Tuning a nanobody against a RusA family endodeoxyribonuclease

The target is a bacterial RusA family crossover junction endodeoxyribonuclease.

Target sequence: MIELPITPVPKPRMTRADRWKQRECVIRYWEFKDNIRSEFHDNNYTFPVPAHVIFLMPIPQSWSQKKQQKMLGQPHLQRPDKDNLEKAILDALFEEDSHVWDGRVSKFWSRTGKILIKEITPCCYIFD

Starting nanobody, numbered sequentially along the chain: QVQLVETGGGLVQAGGSLRLSCAASGRTFSIRIMAWFRQAPGTEREFVALIIRYGRTYYADSVKGRFVISRDNDKNMAYLQMNSLKSEDTAIYYCGAKDRDTPHPFTSEKAYDYWGQGTQVTVSS

The predicted pose of the binder on its target:
């Protein structure tokens, strides 16, 4: 199982000219991709196909301690969307990702931001 | 556990050029972003330029087109090539480095975990 101590970042929407806030999202996205590449290179990881990619989203510090404890480990039911998170990590690893034909993506609340990647059994679709 | 040392400051005439160097030592493999900030007397430290590990750069509008940041990961060095210098560029220039996630913007000094002692750049007319 691959464990990346990297807070998940979605691919940003590039619909306007650079502003400080929009440029910050772009800088965070490029820095995220660099961190993913470094972790894979430094640990000699290979992205498994098919994989279960699990995004661990950090709990906001502004929540009450009761809410933080309640939400820990629960499904993350907010933006960013899981498809945008998946796209960001695949964009970091591959020029083209058509070989990634199967997998699972989940996101949960966590104490710290992490990405877990584990190999799973391929879907057994039976052609009749 | 990262130490940063700036060199290359000095006195230069307006329109001239200067190259600053920032040498990193210690746990340098963990450095994600290197940046230059500057501080003139009576002002707060202001963002100049940053470079991420694999070379993408970002500049303050006041220096864009005149300054070039670069990085040598093998030597653990960052550089700031300053061209077409103006008197308003006079400041102490600080090298900063970041090795972990931050809620602060990367153009804020609060985003950076390590700082050098600074090097003086003085631009005369």
């Amino acid at each position: 199982m691959i464990e990346l101590p990297i807070t998940p970042v979605p691919k940003p929407r590039m619909t306007r000219a650079d502003r400080w806030k929009q440029r910050e999202c772009v800088i965070r996205y490029w820095e995220f991709k660099d961190n993913i590449r470094s972790e894979f290179h430094d640990n000699n990881y290979t992205f498994p196909v098919p994989a279960h990619v699990i995004f661990l989203m950090p709990i906001p510090q502004s929540w009450s301690q009761k809410k933080q404890q309640k939400m820990l480990g629960q499904p993350h039911l907010q933006r960013p969307d899981k498809d945008n998170l998946e796209k960001a990590i695949l964009d970091a690893l591959f020029e083209e990702d058509s070989h990634v034909w199967d997998g699972r993506v989940s996101k949960f609340w966590s104490r710290t931001g992490k990405i877990l990647i584990k190999e799973i059994t391929p879907c057994c679709y039976i052609f009749d | 556990q990262v130490q940063l040392v700036e060199t290359g400051g000095g006195l230069v005439q307006a329109g001239g050029s200067l190259r600053l160097s920032c040498a990193a030592s210690g746990r340098t493999f963990s450095i994600r972003i290197m940046a230059w900030f500057r501080q003139a007397p009576g002002t707060e430290r202001e963002f100049v330029a940053l470079i991420i590990r694999y070379g993408r750069t970002y500049y303050a509008d006041s220096v864009k087109g005149r300054f070039v940041i670069s990085r040598d990961n093998d030597k653990n060095m960052a550089y700031l090539q300053m061209n077409s210098l103006k008197s308003e560029d006079t400041a102490i220039y600080y090298c900063g480095a970041k090795d972990r996630d931050t809620p602060h913007p990367f153009t804020s000094e609060k985003a950076y975990d390590y700082w050098g002692q600074g090097t003086q750049v003085t631009v005369s007319s």

Every structure and change in binding described here is a computed prediction, not a measurement.

Problem 1. Would the binder mutations R53L and R56L help or hurt the interaction with the target?

Solution. Hurt, and badly: the predicted complex has no reliable pose. In CDR2, R53 hydrogen bonds to target S38 and R56 rests against target W30. Leucine offers neither arginine's reach nor its polar tip, which may matter at either site. The starting nanobody remains the working design.

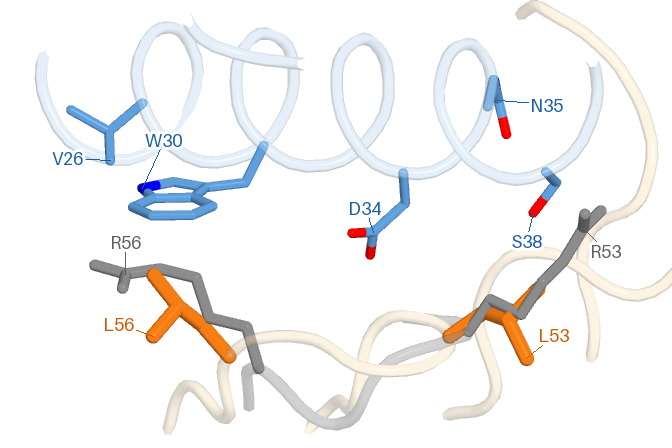
R53L and R56L near target W30, D34 and S38, with old side chains gray, new ones orange and target residues blue. Each close-up shows one of several predicted models, with close polar atoms joined by dashes; a bond that most other predictions lack is treated as absent in the text.

Problem 2. Evaluate R32K, L50H and T102I together: better binder, worse binder, or equivalent?

Solution. A far worse predicted binder, so the mutations are dropped. In the working design, R32 forms a salt bridge with target E31, L50 grazes target I27, and T102 makes a backbone hydrogen bond to target R28. The variant cannot be placed with confidence, leaving the culprit unknown.

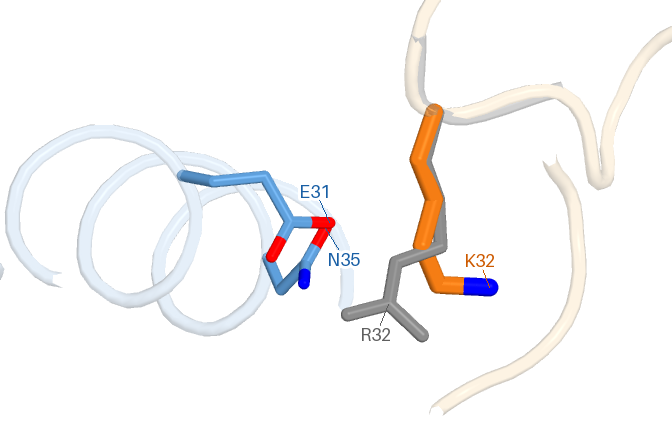
R32K overlaid on the earlier pose, beside target E31 and N35.

Problem 3. A colleague expects I52Y, R53I and T102S to weaken binding. Do the predictions agree?

Solution. Yes, by a wide margin, and none is kept. Binder I52 sits against target W30 and D34. Tyrosine adds bulk and a hydroxyl there, while isoleucine cannot reproduce R53's side-chain hydrogen bond to target S38. Without a dependable pose, these effects cannot be separated from that of T102S.

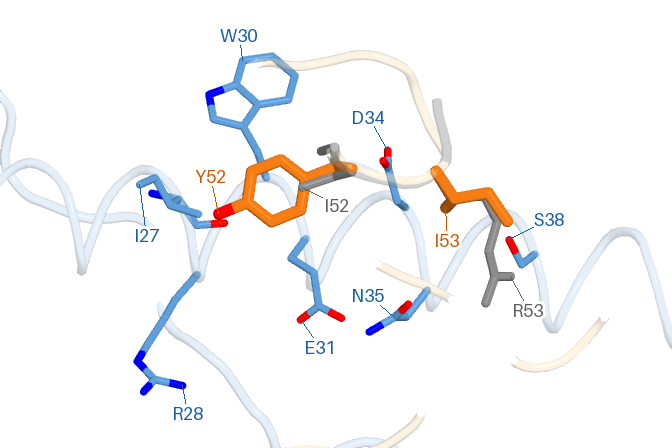
I52Y and R53I overlaid on the earlier pose, near target W30, D34 and S38.

Problem 4. Is the R56M, Y58F variant predicted to improve on the working design?

Solution. No, it is roughly equal and is not adopted. Binder M56 still lies against target W30, and F58 against target I27, although binder R32 slips off target N35. The charge at 56 and the hydroxyl at 58 appear dispensable when the packing survives.

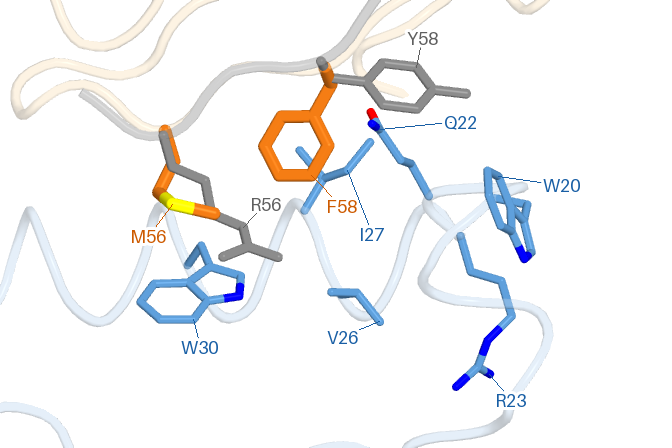
R56M and Y58F with target R23, I27 and W30.

Problem 5. Does R32Y leave binding intact?

Solution. No, it severely impairs predicted binding, so R32 stays. This CDR1 arginine pairs with target E31 and leans on target N35, whereas the tyrosine variant finds no convincing pose. A neutral ring cannot make that salt bridge, a likely reason for the loss.

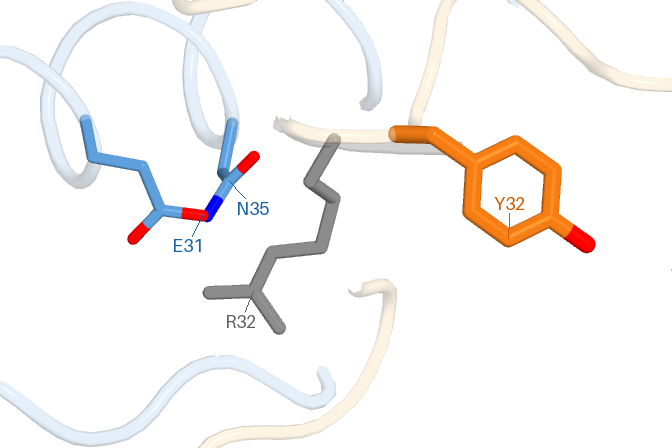
R32Y overlaid on the earlier pose, beside target E31 and N35.

Problem 6. Would I52F help or hurt the interaction?

Solution. It is predicted to help greatly, and it joins the working design. Isoleucine touches target W30 and D34; phenylalanine reaches I27 and E31 as well, probably because its flat ring covers more of the helix. Binder R53 gains a backbone hydrogen bond to target D34 and a salt bridge with D42, and binder Y54 meets target R37, though both lose their hydrogen bonds to target S38.

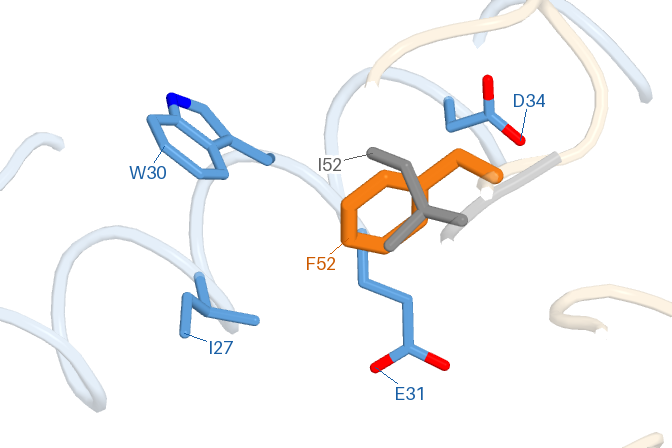
I52F among target I27, W30, E31 and D34.

Problem 7. Evaluate I33M with Y58L: better, worse, or equivalent?

Solution. Much worse in the prediction, and both are discarded. Binder M33 loses isoleucine's contact with target E31. Binder L58 keeps target I27 and W30 and adds Q22, but lacks tyrosine's hydrogen bond to R23. Binder R56 also ends up near the like-charged target K33. Any of these shifts could contribute.

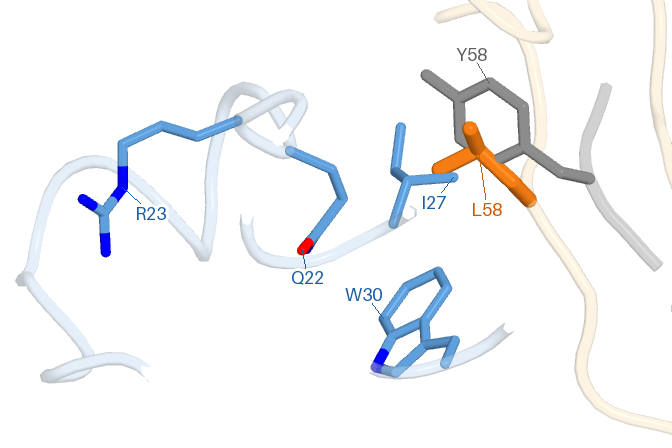
Y58L with target Q22, R23, I27 and W30.

Problem 8. Is it true that I33Y, R53L and K98V together lower predicted binding?

Solution. Yes, sharply, and the working design stands. Binder R53 and K98 form salt bridges with target D42 and E31, which their nonpolar replacements cannot do. Tyrosine at 33 might also crowd target E31. This is inference, as no trustworthy pose emerges.

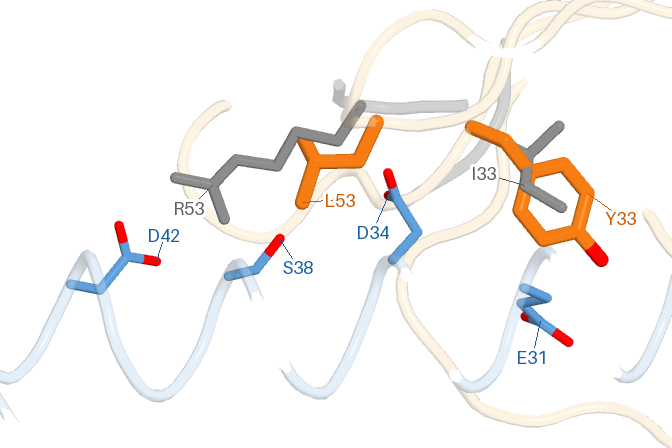
R53L and I33Y overlaid on the earlier pose, near target E31, D34 and D42.

Problem 9. Are Y54F and R56Q predicted to be an improvement?

Solution. Yes, and both are carried forward. Binder F54 keeps the backbone hydrogen bond to target D34 and rests against R37, S38 and H41, giving up tyrosine's hydrogen bond to H41. Binder Q56 still covers target W30, while binder R53 gains hydrogen bonds to target S38 and H41. Those bonds may explain the gain, but neither mutation can claim it alone.

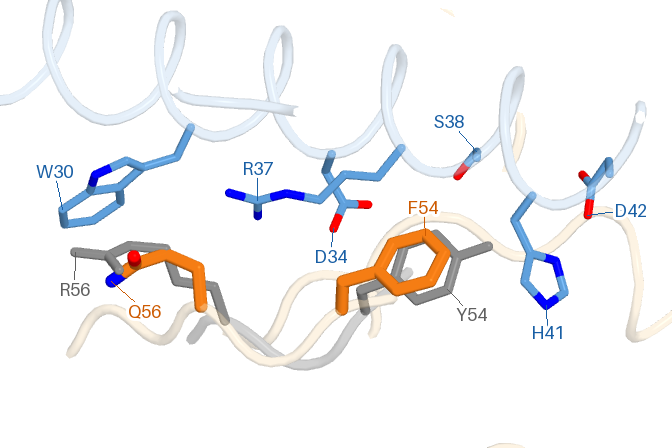
Y54F and R56Q with target W30, D34, R37, S38 and H41.

Problem 10. Do R53E and T102S leave binding intact?

Solution. No, predicted binding falls steeply, and both are rejected. No credible pose remains, but glutamate would put a negative charge where binder R53 pairs with target D42. Repulsion seems a likelier cause than T102S, since binder T102 holds target R28 through a backbone hydrogen bond, though neither mutation is tested alone.

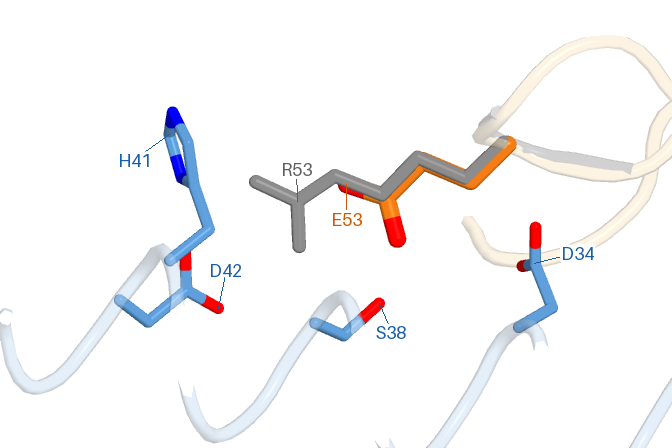
R53E overlaid on the earlier pose, near target S38, H41 and D42.

Problem 11. Would F54L help or hurt?

Solution. It is predicted to hurt a great deal, so F54 stays. The binder's ring spreads across target R37, S38 and H41, and with leucine the complex no longer settles reliably. Hydrophobicity alone seems insufficient here; a broad aromatic face probably matters.

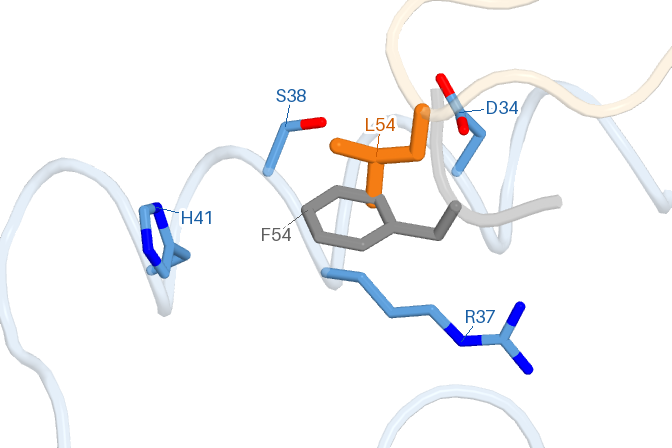
F54L with target D34, R37, S38 and H41.

Problem 12. Evaluate Y59S, P103K and F106A: better, worse, or equivalent?

Solution. A better predicted binder, and all three enter the working design. The contacts do not explain why. Binder position 59 has no steady contact either way, binder positions 103 and 104 lose backbone hydrogen bonds to target R28, and A106 only brushes target I27 and E31, where phenylalanine packed. Binder I33 does regain its contact with target E31.

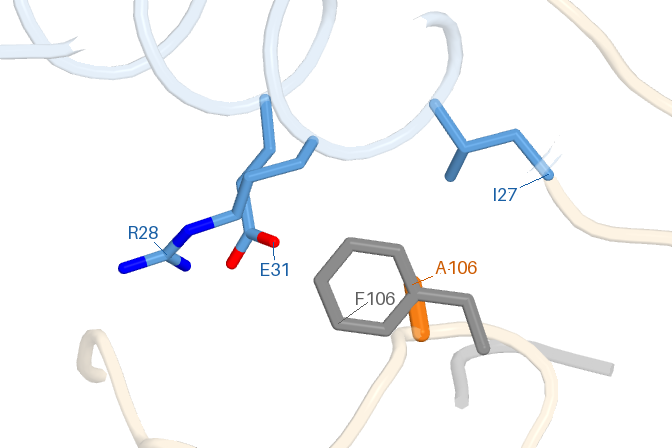
F106A with target I27, R28 and E31.

Problem 13. A colleague thinks F52S binds more poorly than the working design. Is that the prediction?

Solution. Yes, far more poorly, and F52 is retained. Serine still touches target W30 and hydrogen bonds to D34, but no longer packs against E31 or D34. Binder R53 also loses its backbone bond to target D34. A small polar group apparently cannot replace the surface that the ring buries.

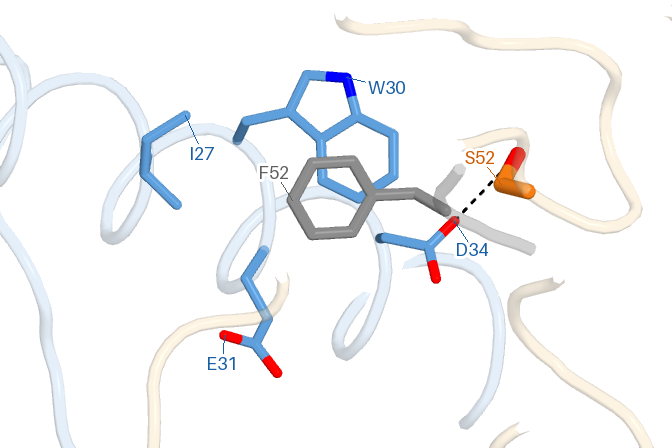
F52S among target I27, W30, E31 and D34.

Problem 14. Is I33K with F54Y predicted to improve on the working design?

Solution. Yes, and both are kept. Binder K33 packs against target E31 and forms a salt bridge with it, as binder K98 loses its own. Binder Y54 lies on target D34, R37 and S38. Binder R32 gains packing on target E39, and binder D101 engages target I6 and T7. Lysine suits an acidic neighbour, but its share of the gain is not isolated.

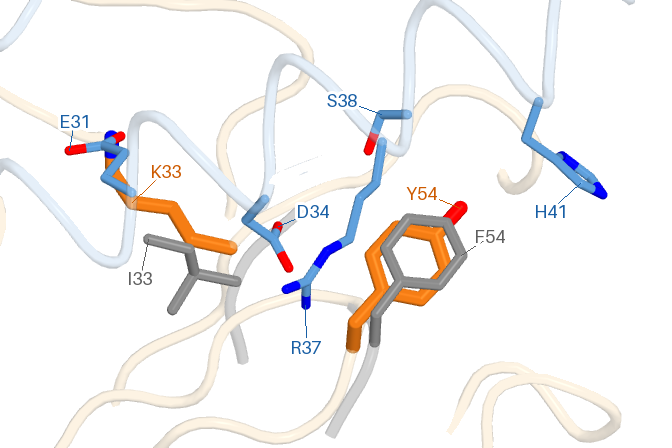
I33K and F54Y with target E31, D34, R37 and S38.

Problem 15. Does Y58D leave binding intact?

Solution. Yes, predicted binding is essentially untouched, and Y58 stays. Tyrosine lies across target R23, I27 and W30; aspartate keeps I27 and forms a salt bridge with R23. The new charge pair may offset the lost packing, although binder K64 also comes near the positive target R23.

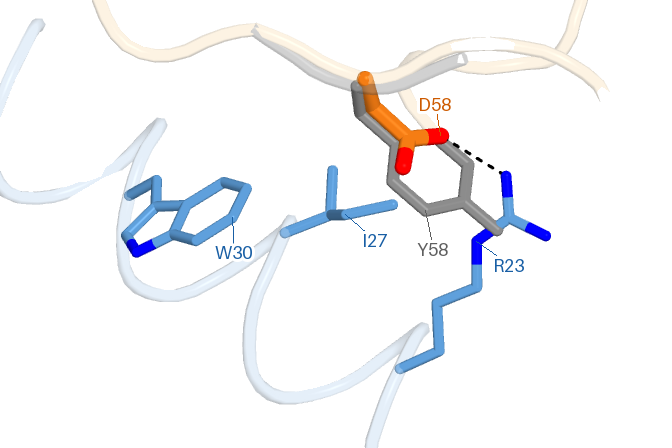
Y58D with target R23, I27 and W30.

Problem 16. Would L50E, R53K and D101R help or hurt?

Solution. Hurt, with a large predicted loss, and none is adopted. Binder L50 has no steady contact, while D101 engages target I6, T7 and N35 despite lying near the acidic E31. Arginine may be too long for that spot, and lysine may not reproduce R53's bonding to target S38 and D42. The pose is too uncertain to decide.

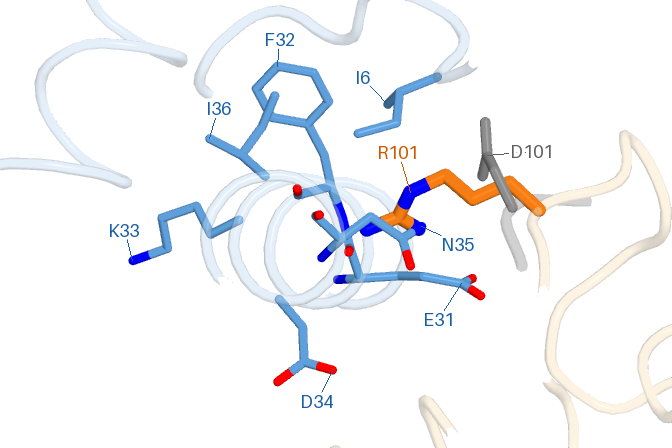
D101R overlaid on the earlier pose, near target I6, E31 and N35.

Problem 17. Evaluate R53H: better, worse, or equivalent?

Solution. A worse predicted binder, so R53 remains. Histidine keeps the backbone bond to target D34 but loses the S38 contacts and the D42 salt bridge. Binder R32 picks up target D42, while binder D101 lets go of target I6 and T7. This single mutation suggests that arginine's length and charge matter at 53.

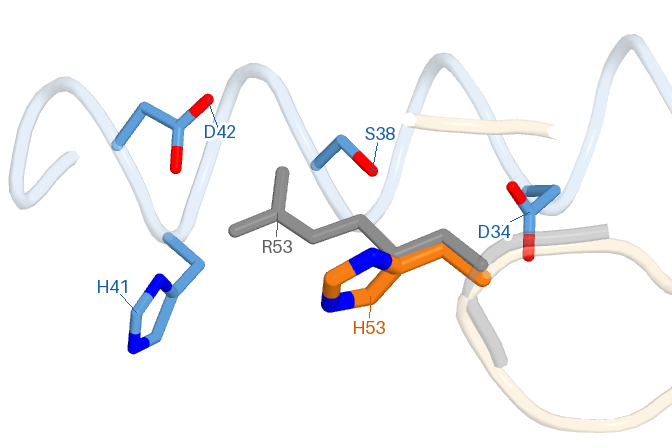
R53H with target D34, S38, H41 and D42.

Problem 18. Is it true that R32H with Y54L lowers predicted binding?

Solution. Yes, greatly, and both are set aside. Binder R32 hydrogen bonds to target N35 and pairs with E39, whereas histidine merely skims the helix. Binder L54 keeps target D34 and R37 but loses S38. Both mutations plausibly contribute, in line with rounds 5 and 11.

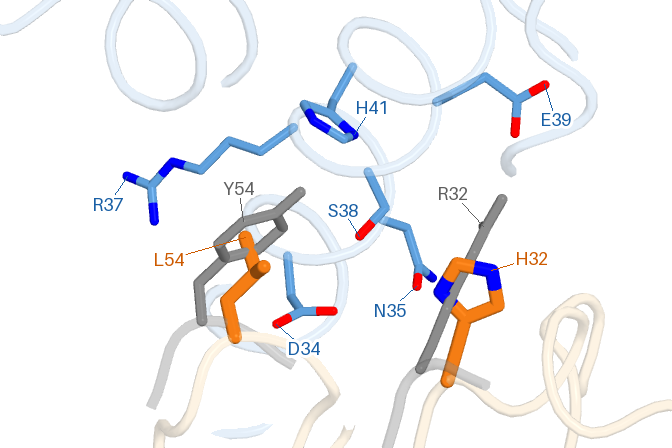
R32H and Y54L with target D34, N35, R37, S38 and E39.

The best design overall is the working design from round 14. It carries I33K, I52F, R56Q, Y59S, P103K and F106A, with position 54 back at tyrosine. Its interface is confidently modelled, and it is predicted to bind far better than the start.

Final sequence: QVQLVETGGGLVQAGGSLRLSCAASGRTFSIRKMAWFRQAPGTEREFVALIFRYGQTYSADSVKGRFVISRDNDKNMAYLQMNSLKSEDTAIYYCGAKDRDTKHPATSEKAYDYWGQGTQVTVSS

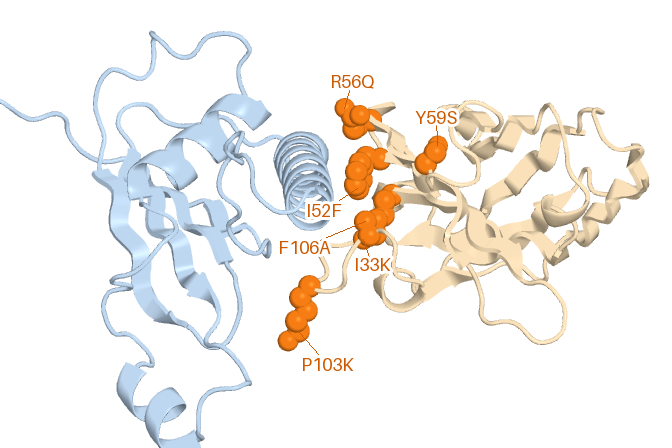
The final complex, with the target pale blue, the binder pale orange and side chains that differ from the start as orange spheres.

The predictions favor a binder that covers the target's helical face from I27 to D42 with aromatic rings and meets its acidic residues with long, positive side chains. On the binder, that means phenylalanine at 52, and tyrosine or phenylalanine at 54. It also means arginine at 53 for target S38 and D42, arginine at 32 for target N35 and E39, and probably lysine at 33 for target E31. Binder D101 adds contact with the target's I6 and T7 loop, though its value is never tested alone.

The edges appear more forgiving. Binder position 56 reaches target W30 as arginine, methionine or glutamine, 58 accepts tyrosine, phenylalanine or aspartate, and 106 need not be aromatic, at least alongside Y59S and P103K. The predictions argue against serine at 52, leucine at 54, and replacing the arginine at either 32 or 53: every variant that does so fares worse.